The target is a DUF7770 domain-containing protein from Gloeophyllaceae.

Target sequence: MESYPEPVLDDRTSDIRDKPLSSVTIWCTSGNLHHWISSYKLVDQIVVAPKQTIAGISMNMHQPLEHEFHTGEETNLFGSLHIHLRTAEKGLVSRRSGVLEEIKFLCTITVRDIVDLVLAERRQYYMFSPLGSGCLYWQLQLLRAYVSKGWIKGTDVDKAIGSIEKYAKENEAKVPFPPVEGQFYDPPM

Starting minibinder sequence: MKEKYSESGVKKKNAKEIAKKLVKKKFGVEVAEIKLQEIDDGEYAYAYVKLKGKDEIVYFLFELKDN

Modelled complex:
Amino acid sequence: MESYPEPVLDDRTSDIRDKPLSSVTIWCTSGNLHHWISSYKLVDQIVVAPKQTIAGISMNMHQPLEHEFHTGEETNLFGSLHIHLRTAEKGLVSRRSGVLEEIKFLCTITVRDIVDLVLAERRQYYMFSPLGSGCLYWQLQLLRAYVSKGWIKGTDVDKAIGSIEKYAKENEAKVPFPPVEGQFYDPPM
Amino acid sequence: MKEKYSESGVKKKNAKEIAKKLVKKKFGVEVAEIKLQEIDDGEYAYAYVKLKGKDEIVYFLFELKDN
């Protein structure tokens, strides 16, 4: 392994990093694959142009098509954390989402706070299971980190997990439950 | 940490051509390779772009449109 995937962030270096967030929503795509993503709602949306209003950000632990730009392998299990802005016009959450669970922050949490937590805890370094799954586990482990910080209620996370379990039972062939676990790894500094 | 460049109004069929033009405009170099990966049920696509003569990958996030 010559290098490890680094987080990929939207090139906007605006003051959005200091903007407060009101909630995190865990949700999944509902097409042929159920991929789990978290979206973070800004307390105050930011109009940056006509028909272009920033509603928040999303965090996507993503398995890239060809990680071999770094490893040379045909398929690889290393995740790449993508963080990007979501507009109100396109939606904070996909309109095709299969499950949507919103959890309110208990205190003032900024975009910077959540990004700094992820990076400080090195959560970007994550490898999917050999079956190519593990995105839900990554999101749930991050929510548990927020509980540990006192940023969200543990009971709200339990409620979200219950809703996800119900959804998974209704879609057993497409949504494994309990979540398939990937592995956090710790590359050299 | 790497930055990605966002672009709206991208038709999927034009995405590679648009990425090539954007790289030339932003960096003044040619593209060696482009890979596209749709995300969010086809609402977005990541473009992974290798620049000619460089080991770096440049990332684009395309907000896709069908119309």

All structures and binding outcomes here are computer predictions, not measurements.

Assuming the binder acquires K35L, the complex is predicted to be about as stable as before. On the binder's second strand, K35 rests against target F69. Leucine keeps that contact and also reaches target L65, to no evident benefit, so the starting design remains the current lead.

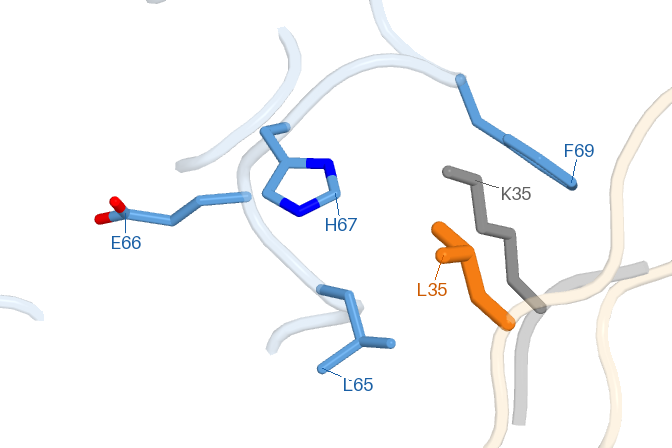
K35L beside target L65, H67 and F69, with the old side chain gray, the new one orange and target residues blue. Only one of the repeated predictions is pictured each time, with dashes for its possible hydrogen bonds; the description keeps to bonds found in a majority of the models.

With K4M, predicted binding goes up. Position 4 lies on the binder's first strand, whose backbone pairs with target L9 and D11. Methionine preserves this pairing and the packing against target V8 and L9, while trading target D10 and H84 for H82. A flexible, uncharged side chain may suit this partly nonpolar patch better, though contacts also shift elsewhere, including a new hydrogen bond from binder S6 to target R12. This variant becomes the current lead.

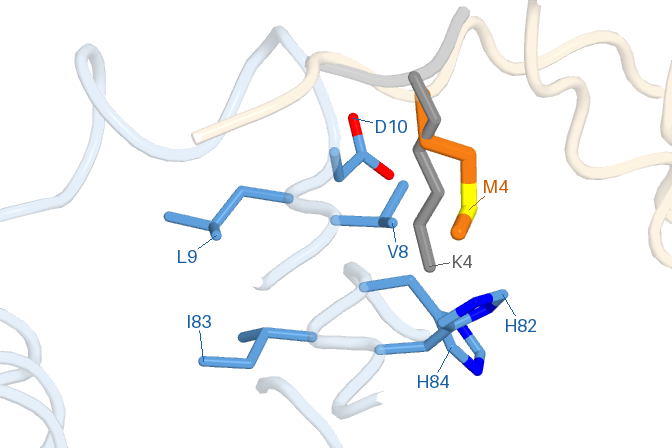
K4M among target V8, L9, D10, H82 and H84.

Computationally, the binder carrying E63R binds far less favorably than the current lead. E63, on the binder's fourth strand, hydrogen-bonds to target T87 and lies against K90. With arginine, no reliable complex emerges, perhaps because a positive charge replaces a negative one beside that lysine.

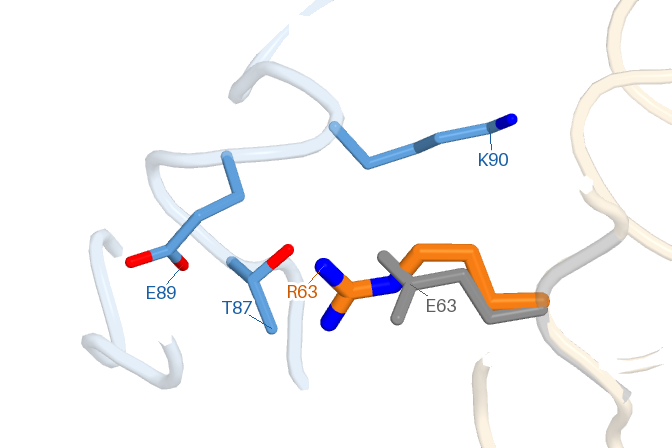
E63R overlaid on the earlier design's pose, near target T87, E89 and K90.

If the binder takes on L36F, the complex is expected to be about equally stable. Leucine and phenylalanine both only graze target L65 from this second-strand position, so the ring seems to find little to grip. The edit is not kept.

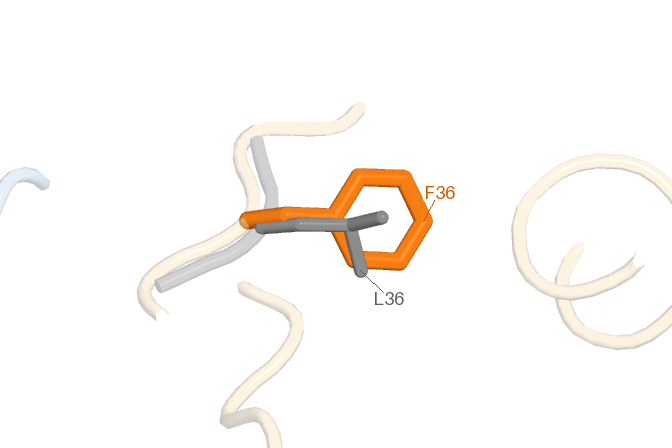
L36F, with no target residue close enough to be drawn.

Under Q37E, predicted binding falls sharply, and the binder cannot be placed with confidence. In the current lead, this second-strand glutamine only brushes target H62, Q63, P64 and L65. A charge may be costly against that largely neutral stretch, but such light contacts do not explain the size of the loss.

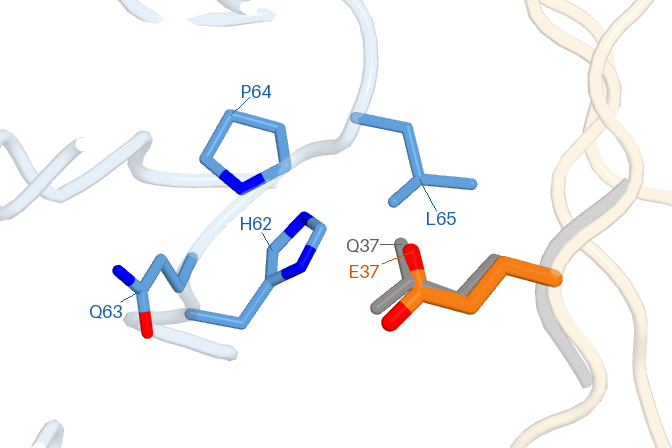
Q37E overlaid on the earlier design's pose, alongside target H62, Q63, P64 and L65.

The M1I variant is modelled to bind comparably to the current lead and is set aside. At the binder's N-terminus, isoleucine retains the backbone hydrogen bond to target E6 and the packing against L9. It loses contact with target P7, apparently at little cost.

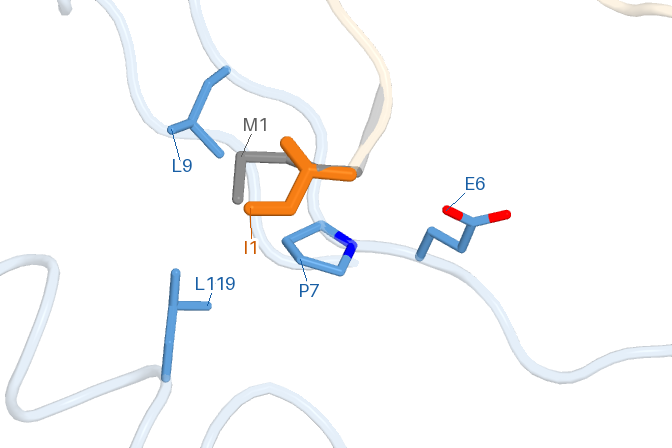
M1I next to target E6, P7, L9 and L119.

Given M1L, the predicted stability of the complex is much as before. Leucine keeps methionine's contacts with target E6, P7 and L9 and adds L119. The exact shape of the hydrophobic side chain seems unimportant here, and methionine stays.

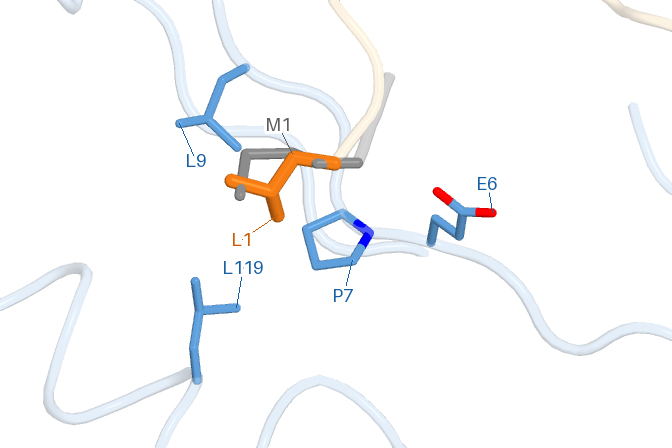
M1L next to target E6, P7, L9 and L119.

With D55N, predicted binding stays put. The aspartate sits in a binder loop that just skims target H70, and asparagine makes no lasting contact. This peripheral charge appears to contribute little, and the current lead is unchanged.

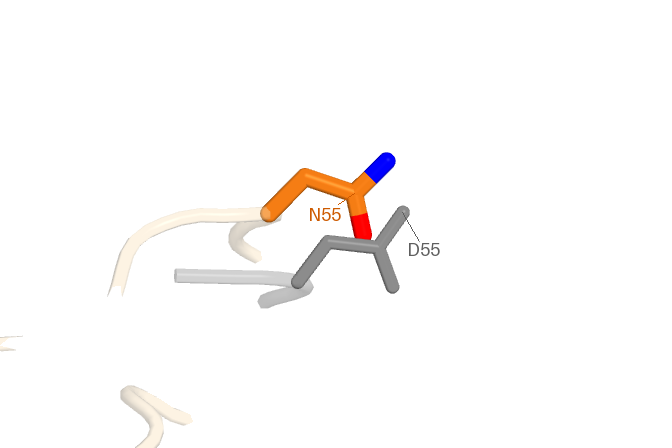
D55N, with no target residue near enough to appear.

By computation, the D40R variant binds much more poorly than the current lead. Binder D40 reaches from a loop to lie against target W27 and form a salt bridge with R86. Arginine would turn that attraction into repulsion, a likely reason why the variant has no dependable bound position.

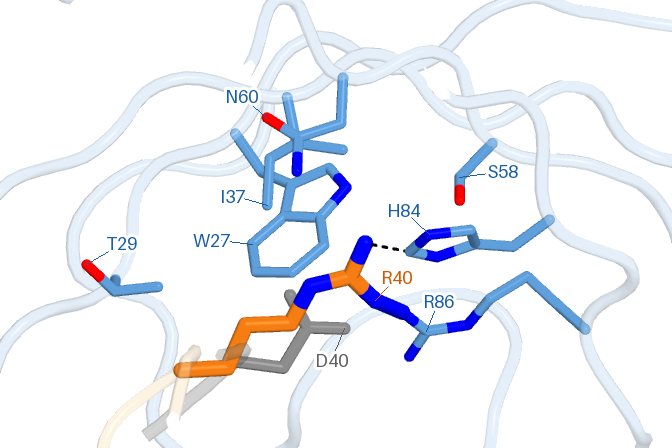
D40R amid target residues including W27, T29, H84 and R86.

Should the binder acquire Y5I, the modelled complex is about as stable as before. The first-strand tyrosine leans on target D11, which isoleucine hardly reaches, and the hydrogen bond from binder S6 to target R12 also disappears. Neither contact looks essential, and the edit is not carried forward.

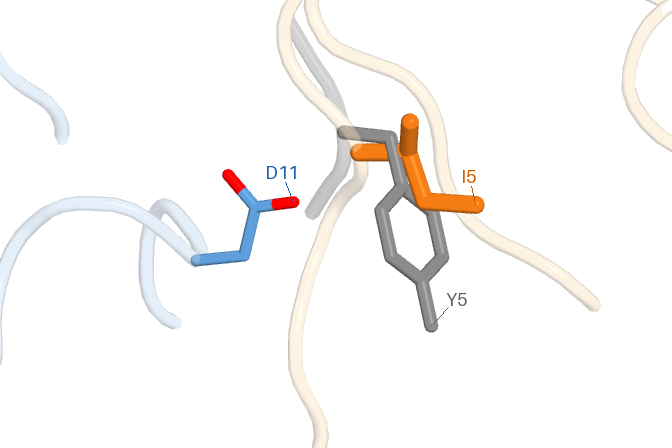
Y5I beside target D11.

What Y44W does to predicted binding is lower it. On the binder's third strand, Y44 nestles against target H84, R86 and K90. Tryptophan keeps H84 and K90 but loses R86, while neighboring binder E43 loses its hydrogen bond and salt bridge to target R95. The bulkier ring may fit this basic patch less well.

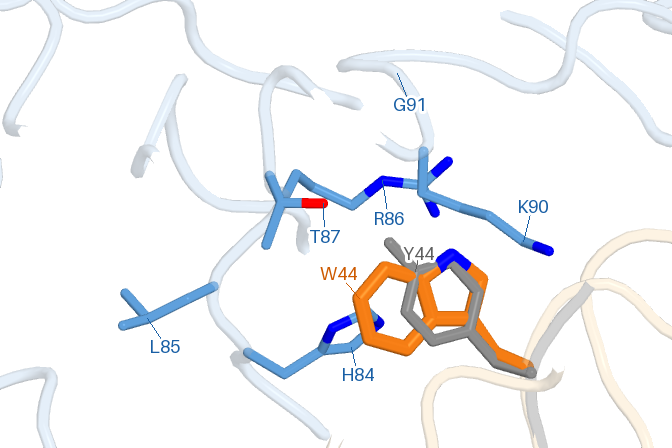
Y44W facing target H84, R86, T87 and K90.

In silico, the binder carrying E63Q compares very unfavorably with the current lead and finds no convincing placement. Glutamine is close to glutamate in size and could in principle still hydrogen-bond to target T87. Together with E63R, this suggests that the negative charge near target K90 is what matters.

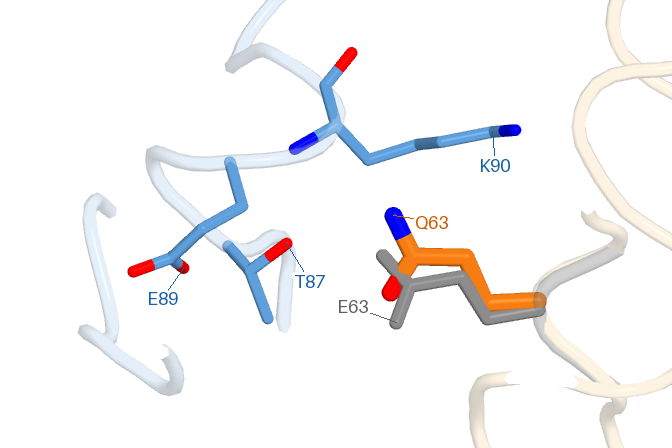
E63Q overlaid on the earlier design's pose, near target T87, E89 and K90.

Assuming the binder acquires M4W, the complex is predicted to be less stable. Tryptophan keeps methionine's contacts, adds packing against target D10 and hydrogen-bonds to the backbone of V8. Further along the strand, however, binder Y5 loses target D11 and binder S6 loses target R12. Y5I sheds similar contacts without penalty, so these losses are an incomplete explanation. The site may simply prefer a pliable nonpolar chain to either a rigid ring or lysine's charge.

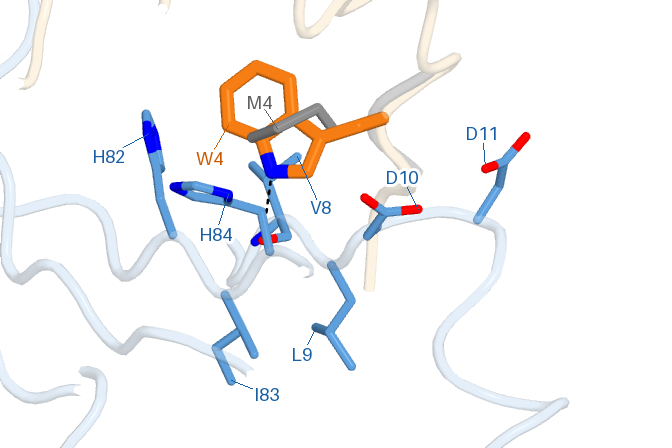
M4W among target V8, L9, D10, D11 and H82.

With E43R, predicted binding drops steeply, leaving no trustworthy model of the complex. On the binder's third strand, E43 touches target K90 and S94 and engages R95 through a salt bridge and a hydrogen bond to its backbone. Arginine is probably repelled by these positive surroundings.

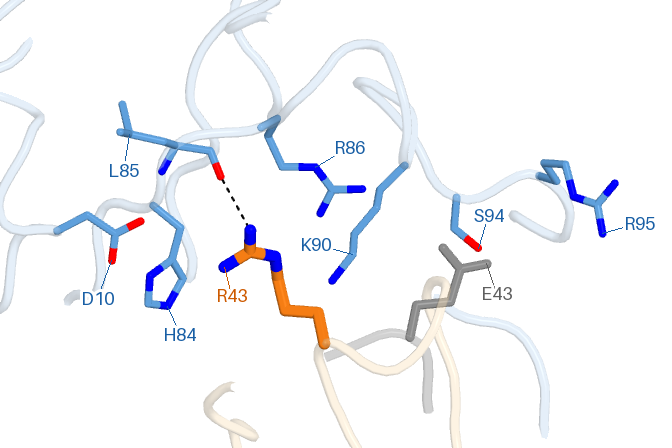
E43R surrounded by target residues including R86, K90, S94 and R95.

Computationally, the binder carrying E43D binds far more favorably than the current lead. Aspartate keeps the negative charge and the contact with target K90, but forms its salt bridge with R86 instead of R95. Elsewhere, binder M4 gains contact with target D10 and binder S8 hydrogen-bonds to target Q52, while binder Y44 lets go of target H84. Read alongside E43R, this suggests that the site wants an acid, and that the shorter one is better placed for target R86. The variant, now K4M/E43D, becomes the current lead.

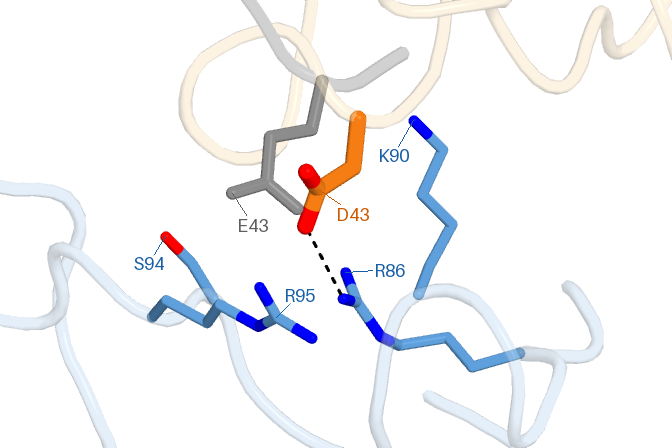
E43D with target R86, K90, S94 and R95.

If E33Q is added, the complex is expected to remain about as stable. On the binder's second strand, E33 has no persistent target contact, whereas glutamine settles against target F69. That contact brings no clear gain, and the edit is not kept.

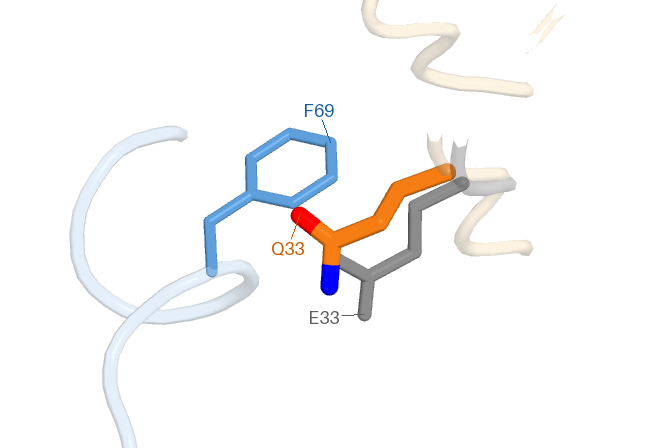
E33Q beside target F69.

Under S8P, predicted binding holds level. Proline cannot reproduce the hydrogen bond from this binder loop to target Q52 and only grazes that residue. The bond therefore seems dispensable and is unlikely to explain the gain from E43D. Serine stays.

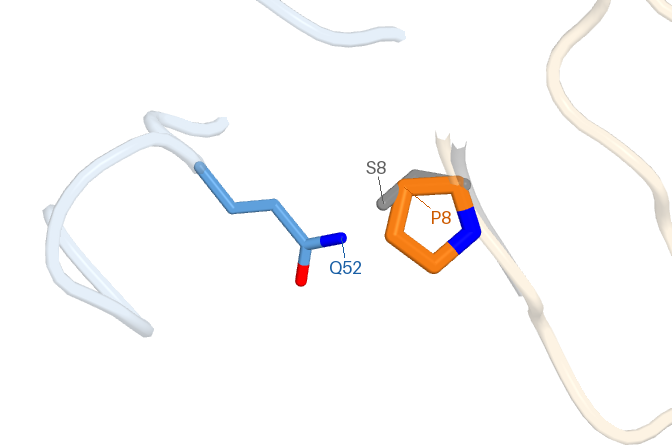
S8P beside target Q52.

Modelled on the current lead, K35L binds far less favorably than its parent. Binder K35 now rests against target H67 and F69, and the leucine variant yields no credible docked arrangement. The same edit is neutral in the starting design, so its effect evidently depends on the rest of the binder. The contacts do not make clear why.

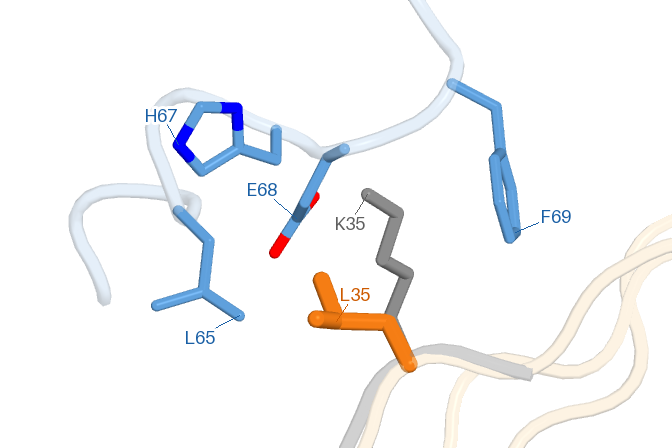
K35L overlaid on the earlier design's pose, near target L65, H67, E68 and F69.

The best design overall is K4M/E43D, which has a confidently modelled interface and is predicted to bind far better than the starting design.

Final sequence: MKEMYSESGVKKKNAKEIAKKLVKKKFGVEVAEIKLQEIDDGDYAYAYVKLKGKDEIVYFLFELKDN

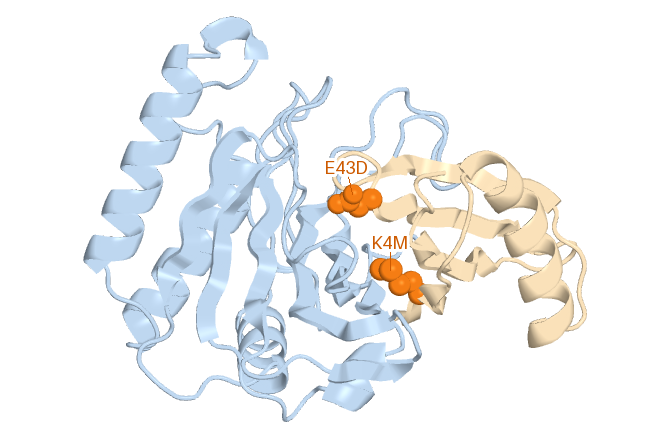
The whole final complex, with the target pale blue, the binder pale orange and the side chains changed by K4M/E43D as orange spheres.

The predictions favor a binder that presents acids to the target's basic surface around R86 and K90. That means aspartates at binder positions 40 and 43, both paired with target R86, and glutamate at binder position 63, beside target T87 and K90. Arginine at any of these positions is strongly disfavored, as is neutral glutamine at 63. In the same patch, binder position 44 does better with tyrosine than with tryptophan.

They also favor a first strand that pairs its backbone with target P7, L9 and D11, with methionine at binder position 4 in preference to lysine or tryptophan. Binder Q37, which hydrogen-bonds to target H62 in the final design, should not become glutamate, and binder K35 is best retained against target H67 and F69 once K4M/E43D is present. Binder Y46, Y48, Y59 and L61 cover target V8, H62, H82 and H84, though no variant tests them. Binder positions 1, 5, 8, 33, 36 and 55 accept the edits tried without predicted benefit, but a tolerated edit needs checking again whenever the rest of the binder changes.